# A nanobody against a Peptostreptococcus phage protein

The target is a phage protein from Peptostreptococcus, or possibly one domain of it: MAKKNVEKKENEAVQERVEELYDKQDFIDNAKELGYERYIVVGALFDCDKDRLSKKELDNLVNKFLRK

The starting binder is a nanobody, numbered sequentially along its chain: QVQLVESGGGSVQAGGSLRLSCAASGNTESLYAMGWFRQGPGKEREGVASILTINGRAYYTDSVKGRFTISQDNAKNTIYLQMNSLKPEDTAMYFCAGAPPDFGGLFEPSEYEYWGRGTQVTVSS

Computed backbone of the complex, before any changes:
């Protein structure tokens, strides 16, 4: 759970509506700002079936990609 | 500066196999992806298979999955394309390509900076 959203999530603890979704190209275009090399994001998202993801979902895919 | 040289093209009957090679020379540590593209008569250049040179992870377009295998030999900076169960539709000029670290797509020709001259593959009935 990210510190900056902890209190907001707890106050609204009904749904996952606080997670913003972005398309794959948005993550690729902004990889550096997210702390990733661009090629890592390209590789991690290639086989993902979803068109839009949360940042959390991206981080999980990147972790899976780097462990191989 | 990187140079790419393909070899292994030729003519084969449908159902046959060919193995393509692409040797990279020069500043090859600048390549983060290498791949094979192909261009048939009257068609646009399309992706076939790509490999992330950093970790060896391979990717394929749907039309070749299960039939083609891309691999690499880091000691020689060479990638290969093993093409099995070839079909007449696979007839094309095959190009080796190399991409810099900031590439944004595995099968977009515009993301690849370096290109070989191509090798012809012809598959007859």
């Amino acid at each position: 759970m990210a510190k900056k959203n902890v209190e907001k999530k707890e106050n609204e603890a009904v749904q996952e509506r606080v997670e913003e979704l972005y398309d794959k190209q948005d993550f690729i275009d902004n990889a550096k700002e997210l702390g990733y090399e661009r090629y890592i994001v390209v590789g991690a998202l290639f086989d993902c079936d979803k068109d839009r993801l949360s940042k959390k979902e991206l981080d999980n895919l990147v972790n899976k990609f780097l462990r191989k | 500066q990187v140079q790419l040289v393909e070899s292994g093209g030729g003519s084969v009957q449908a159902g046959g196999s060919l193995r393509l090679s692409c040797a990279a020379s020069g500043n090859t540590e600048s390549l983060y992806a290498m791949g094979w593209f192909r261009q048939g008569p009257g068609k646009e250049r399309e992706g076939v298979a790509s490999i992330l040179t950093i970790n060896g992870r391979a990717y394929y377009t749907d039309s070749v999955k299960g039939r083609f295998t891309i691999s690499q030999d880091n000691a020689k900076n060479t990638i290969y394309l093993q093409m099995n169960s070839l079909k007449p539709e696979d007839t094309a000029m095959y190009f080796c390509a190399g991409a810099p670290p900031d590439f944004g797509g595995l099968f977009e020709p515009s993301e690849y900076e370096y290109w070989g001259r191509g090798t012809q593959v012809t598959v007859s009935s």

The nanobody sits against a helical patch formed by target Y39, V42, G43 and F46. Its CDR1 reaches Y39, its CDR3 covers Y39, V42 and F46, and its CDR2 extends from this patch to target F65. All structures and outcomes here are computed predictions, not measurements. Each mutant is made from the baseline, the best nanobody so far, and compared with it.

## 1. Positions 54, 57, 59 and 104

The replacements are I to V at position 54, R to Y at 57, Y to F at 59 and G to D at 104. I54 rests on target Y39, and R57 on target F65, near the like-charged K68. Y59 covers target G43 and F46 and hydrogen-bonds to the G43 backbone, while G104 grazes target I28, R38 and V42.

The mutant is predicted to be the weaker binder and has no reliable placement. Losing the Y59 hydroxyl may contribute.

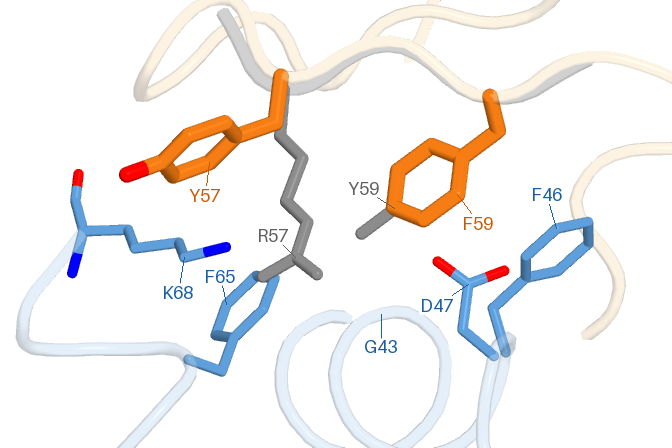
Positions 57 (R to Y) and 59 (Y to F) are overlaid on the baseline pose, old side chains gray and new orange, with target G43, F46, F65 and K68 in blue. Throughout, dashed lines are the polar contacts of just the one model drawn; some don't hold up in repeat predictions, and the text doesn't count them.

## 2. Position 102

D goes to S at position 102, in CDR3, where the aspartate just reaches target R38. Predicted affinity falls, and the pose is uncertain. Attraction between acid and arginine may matter, though so light a contact explains little.

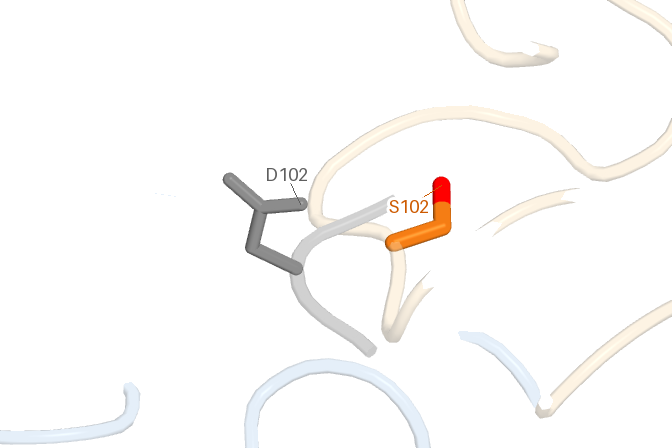
D to S at 102 is overlaid on the baseline pose, with no target residue close enough to draw.

## 3. Positions 54, 103, 104 and 107

This mutant has I to F at position 54, F to Y at 103, G to Y at 104 and F to L at 107. I54 and F103 meet target Y39, F103 and G104 adjoin target V42, and F107 lies against target F46.

The modelled effect on binding is negative, with no settled arrangement. The added rings could crowd the target surface.

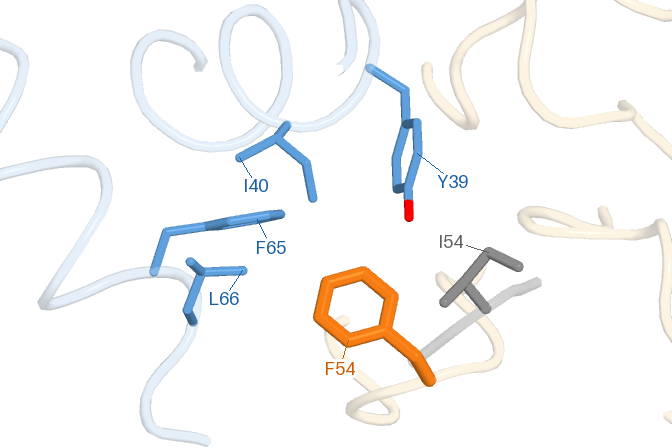
I to F at 54 is shown with target Y39, I40, F65 and L66.

## 4. Positions 59, 102, 104 and 107

Here Y goes to S at position 59, D to E at 102, G to Y at 104 and F to M at 107. Y59 and F107 share target F46, while D102 and G104 skim target R38.

This is expected to be a weaker binder, and its position is unclear. Removing both rings from target F46 is a plausible cost.

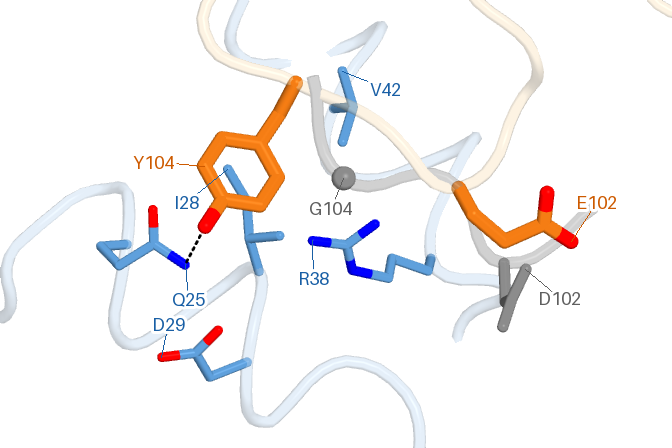
G to Y at 104 and D to E at 102 appear with target I28, R38 and V42.

## 5. Positions 57 and 106

R goes to N at position 57, beside target F65, and L to Y at 106, against target V42 and F46. Computed affinity falls, without a dependable pose. A hydroxyl may suit that nonpolar patch poorly, but the replacements cannot be separated.

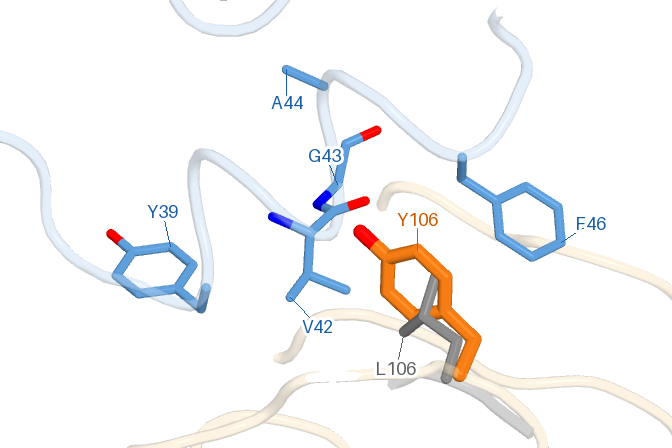
L to Y at 106 is overlaid on the baseline pose near target V42, G43 and F46.

## 6. Positions 32, 52, 57 and 103

The replacements are Y to K at position 32, L to T at 52, R to S at 57 and F to I at 103. Y32 touches target Y39, F103 touches target Y39 and V42, and L52 and R57 lean on target F65.

The predicted effect is strongly positive, and this mutant becomes the baseline. K32 and I103 stay on target Y39 and T52 on target F65, while S57 only brushes target F65 and K68. The unchanged binder N55 now lies against both of those and hydrogen-bonds to the F65 backbone. Smaller side chains and less repulsion from K68 may let CDR2 settle closer, though no replacement can be credited alone.

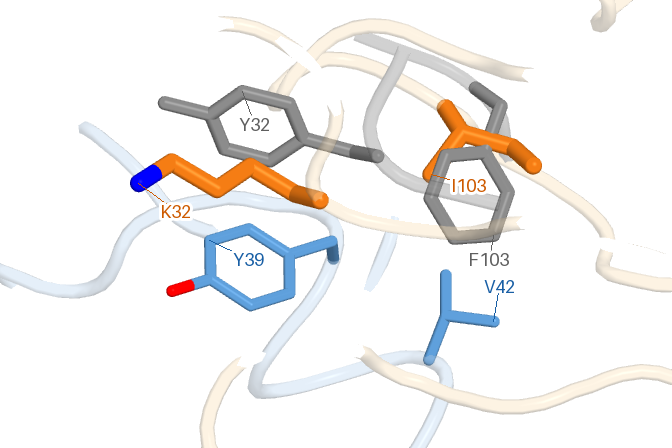
F to I at 103 and Y to K at 32 are shown with target Y39 and V42.

## 7. Position 106

L goes to F at position 106, where the leucine sits against target V42 and F46. The mutant is a far weaker binder in prediction, with no trustworthy pose. The loop, as it stands, may not accommodate the ring.

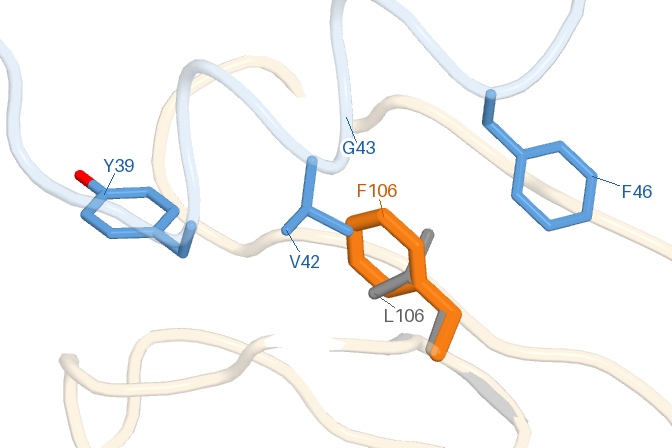
L to F at 106 is overlaid on the baseline pose beside target V42, G43 and F46.

## 8. Position 102

D goes to Y at position 102, whose backbone now hydrogen-bonds to target R38. Predicted affinity drops sharply, and the placement is doubtful. Tyrosine could make the same backbone bond, so the aspartate's charge or its influence on loop shape probably matters.

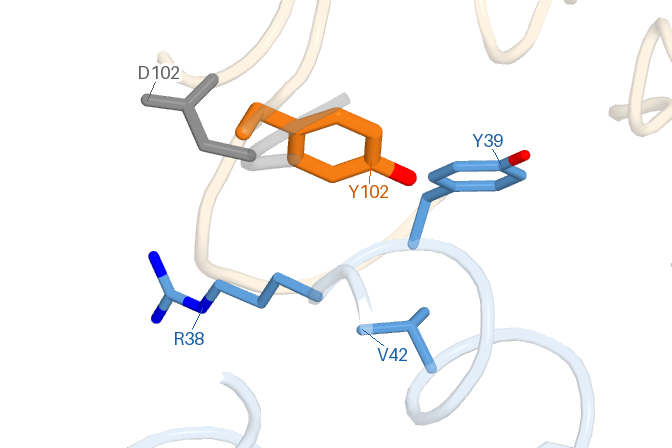
D to Y at 102 is overlaid on the baseline pose near target R38, Y39 and V42.

## 9. Position 57

S goes to D at position 57, at the fringe of target F65 and K68. The computed effect is strongly negative, leaving the pose unresolved. An acid might have paired with the lysine, but shedding its water beside the phenylalanine may cost more.

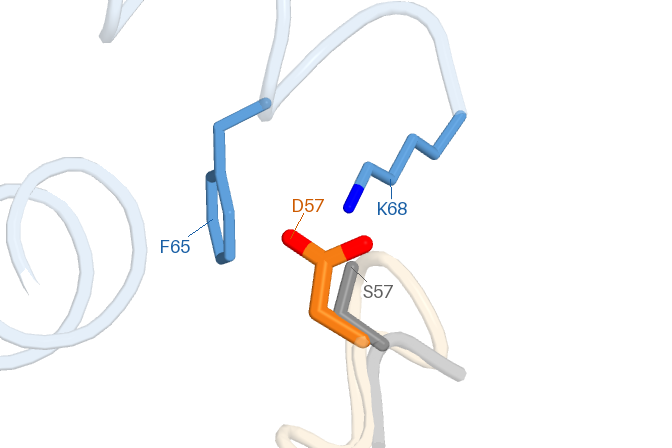
S to D at 57 is overlaid on the baseline pose with target F65 and K68.

## 10. Positions 57, 101, 102 and 106

This mutant carries S to L at position 57, P to A at 101, D to E at 102 and L to F at 106. S57 skirts target F65, and L106 meets target V42 and F46. P101 rests on target Y39, joined to it by a backbone-to-backbone hydrogen bond, and the D102 backbone bonds to target R38.

It is predicted to bind far more weakly and has no clear placement. The ring at 106 was already costly alone in this baseline, so the others are hard to judge.

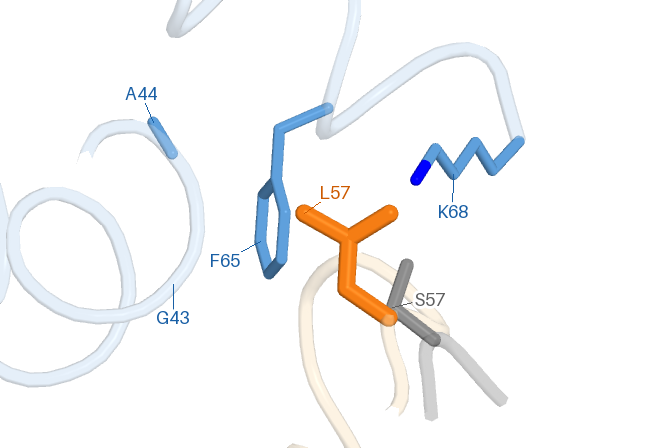
S to L at 57 is overlaid on the baseline pose near target G43, F65 and K68.

## 11. Positions 57 and 59

S goes to W at position 57, near target F65 and K68, and Y to M at 59, over target G43 and F46. Modelled affinity falls steeply, with no convincing pose. Tryptophan may crowd CDR2, and methionine cannot supply the tyrosine's hydrogen bond.

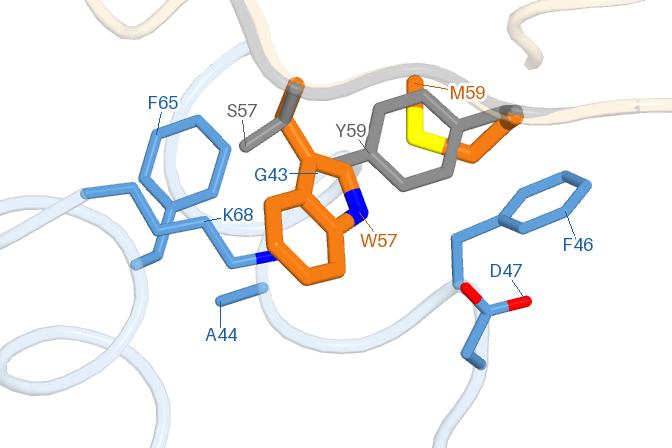
S to W at 57 and Y to M at 59 are overlaid on the baseline pose with target G43, F46, F65 and K68.

## 12. Position 100

P goes to G at position 100, a CDR3 residue with no persistent target contact. The effect on predicted binding is positive, and the glycine enters the baseline. It makes no lasting contact either, so the gain is presumably indirect, perhaps from a freer backbone letting the loop seat better.

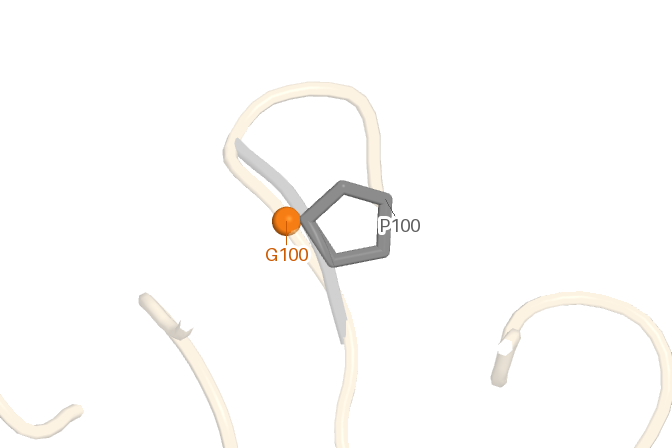
P to G at 100 is shown, with no target residue close enough to draw.

## 13. Positions 106 and 108

L goes to F at position 106, against target V42 and F46, and E to K at 108, which has no regular target contact.

The mutant is predicted to be the stronger binder, and both replacements are kept. F106 retains the leucine's contacts and also covers target G43, where the absent side chain leaves room for a ring. K108 grazes target Q25. Since the same phenylalanine fared badly in mutant 7, its fit seems to depend on G100, K108 or both.

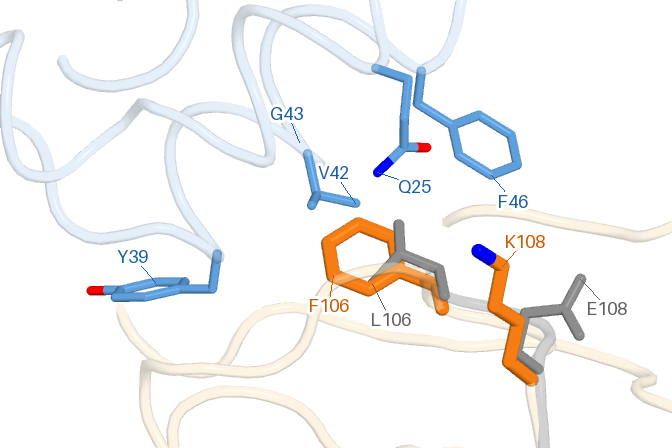
L to F at 106 and E to K at 108 appear with target Q25, V42, G43 and F46.

## 14. Position 106

F goes to Y at position 106, over target V42, G43 and F46. Expected affinity falls. The tyrosine keeps those contacts and even hydrogen-bonds to the backbone of target Y39 and G43. That bonding may not repay the cost of burying a hydroxyl against a helix whose backbone is already largely satisfied.

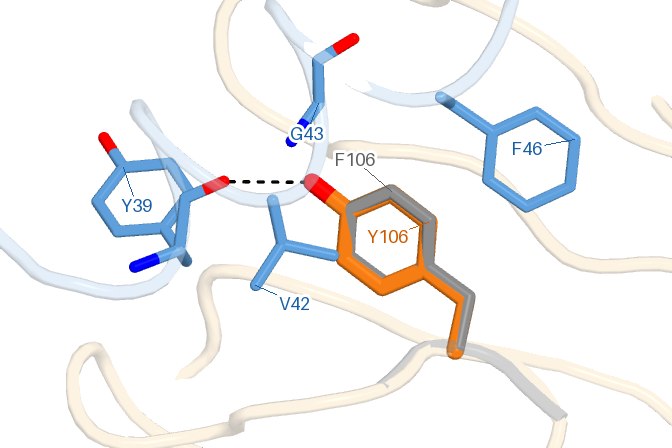
F to Y at 106 is shown with target Y39, V42, G43 and F46.

## 15. Positions 32, 106, 107 and 108

The replacements are K to Y at position 32, F to L at 106, F to L at 107 and K to E at 108. K32 touches target Y39, both phenylalanines meet target F46, and K108 brushes target Q25.

The predicted effect is strongly negative, and the pose is unreliable. Three replacements restore starting residues while the fourth removes another ring, so poorer coverage of target F46 is just one possible cause.

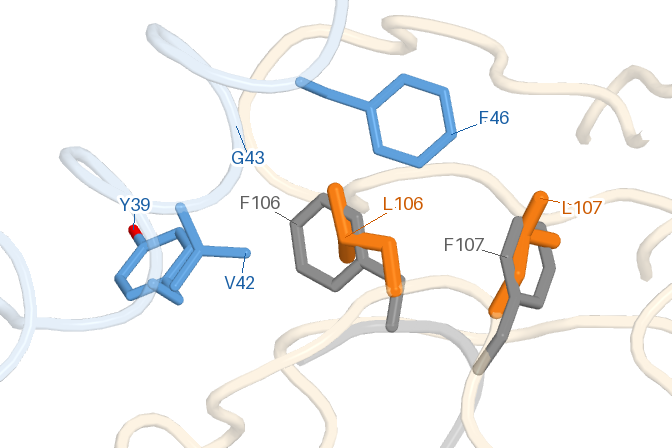
F to L at 106 and 107 is shown with target V42, G43 and F46.

## 16. Positions 55 and 104

N goes to Q at position 55, which bonds to the target F65 backbone, and G to F at 104, close to target I28, R38 and V42.

This is computed to be a far weaker binder, with no secure placement. The longer amide may miss its partner, or position 104 may lack room for a side chain.

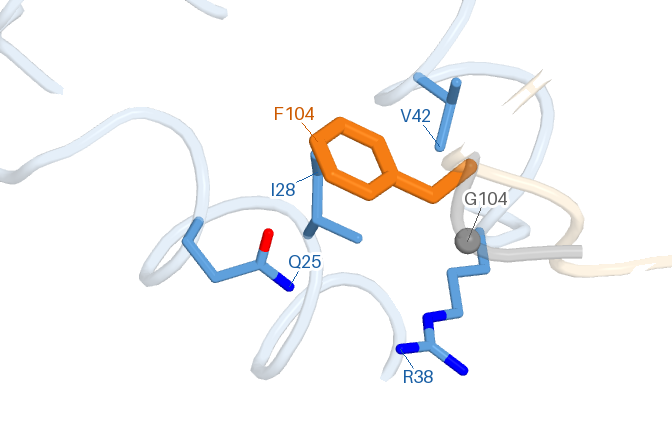
G to F at 104 is overlaid on the baseline pose near target I28, R38 and V42.

## 17. Position 55

N goes to R at position 55, where the asparagine lies against target F65 and K68. Predicted affinity falls. The arginine loses the F65 contact and its backbone hydrogen bond, and lies along target R67 and K68 instead. Both the lost bond and the like charges probably count against it.

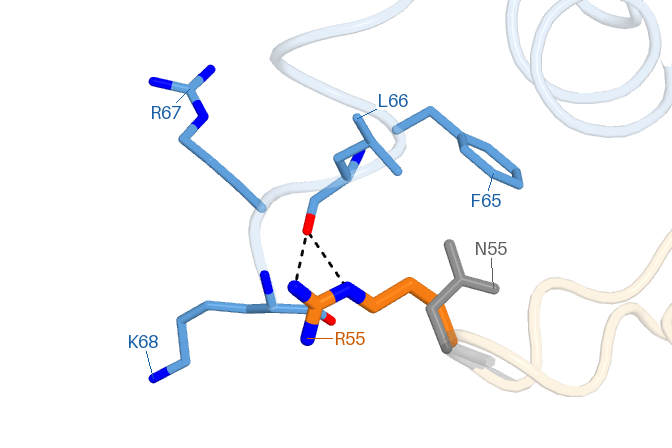
N to R at 55 is shown with target F65, R67 and K68.

## 18. Positions 52, 59, 101 and 105

Here T goes to S at position 52, Y to F at 59, P to L at 101 and G to N at 105. T52 touches target F65, Y59 and P101 bond to the backbone of target G43 and Y39 respectively, and G105 skims target V42.

The modelled effect is strongly negative, and the pose is ill-defined. The missing hydroxyl at 59 and a reshaped CDR3 are both candidates.

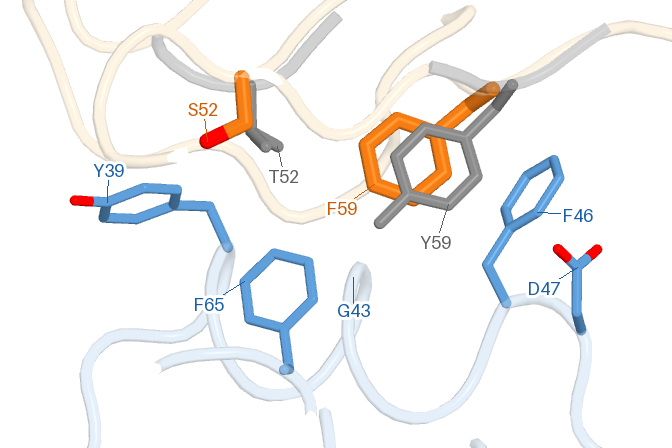
Y to F at 59 and T to S at 52 appear with target G43, F46 and F65.

## 19. Position 107

F goes to Y at position 107, against target F46. The mutant is predicted to be a far weaker binder. The tyrosine still meets F46, so the contacts do not explain the loss, although the hydroxyl may be poorly accommodated.

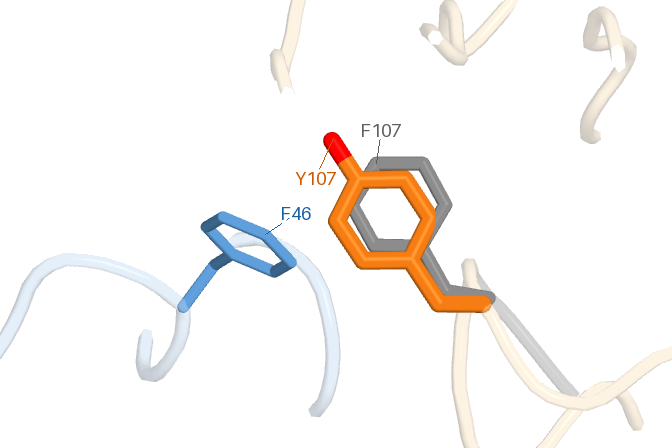
F to Y at 107 is shown with target F46.

## What the target wants

The best design is mutant 13, which carries the replacements from mutants 6 and 12. It has a confidently modelled interface and is predicted to bind far better than the start: QVQLVESGGGSVQAGGSLRLSCAASGNTESLKAMGWFRQGPGKEREGVASITTINGSAYYTDSVKGRFTISQDNAKNTIYLQMNSLKPEDTAMYFCAGAGPDIGGFFKPSEYEYWGRGTQVTVSS

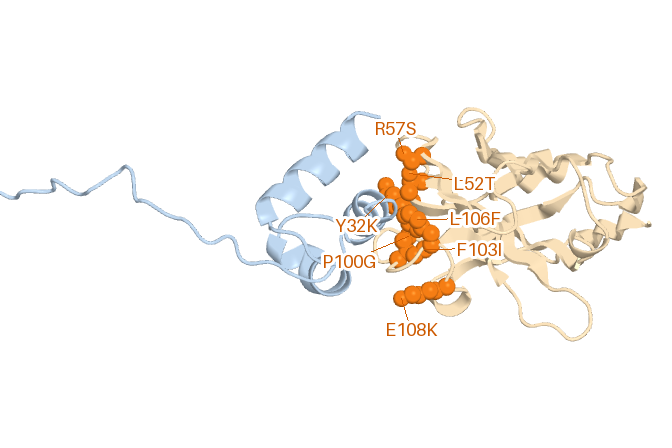
The final complex has the target in pale blue, the binder in pale orange and side chains differing from the start as orange spheres.

The predictions favor nonpolar rings over target V42, G43 and F46. Binder positions 106 and 107 both prefer phenylalanine to tyrosine, with F106 favored only in the presence of G100 and K108. Binder Y59 adds a ring and a hydrogen bond to the target G43 backbone, though it is never replaced alone.

Around target Y39, the favored design places K32, I54, P101 and I103, with the backbones of P101 and D102 bonding to target Y39 and R38. Aspartate is preferred at 102 and glycine at 100. Every mutant adding a side chain at 104 or 105 fares worse, always alongside other replacements.

At target F65 and K68, the predictions favor small, neutral polar residues: T52, S57 and the hydrogen-bonding N55. They argue against arginine at 55, aspartate at 57 and, less certainly, bulk at 57.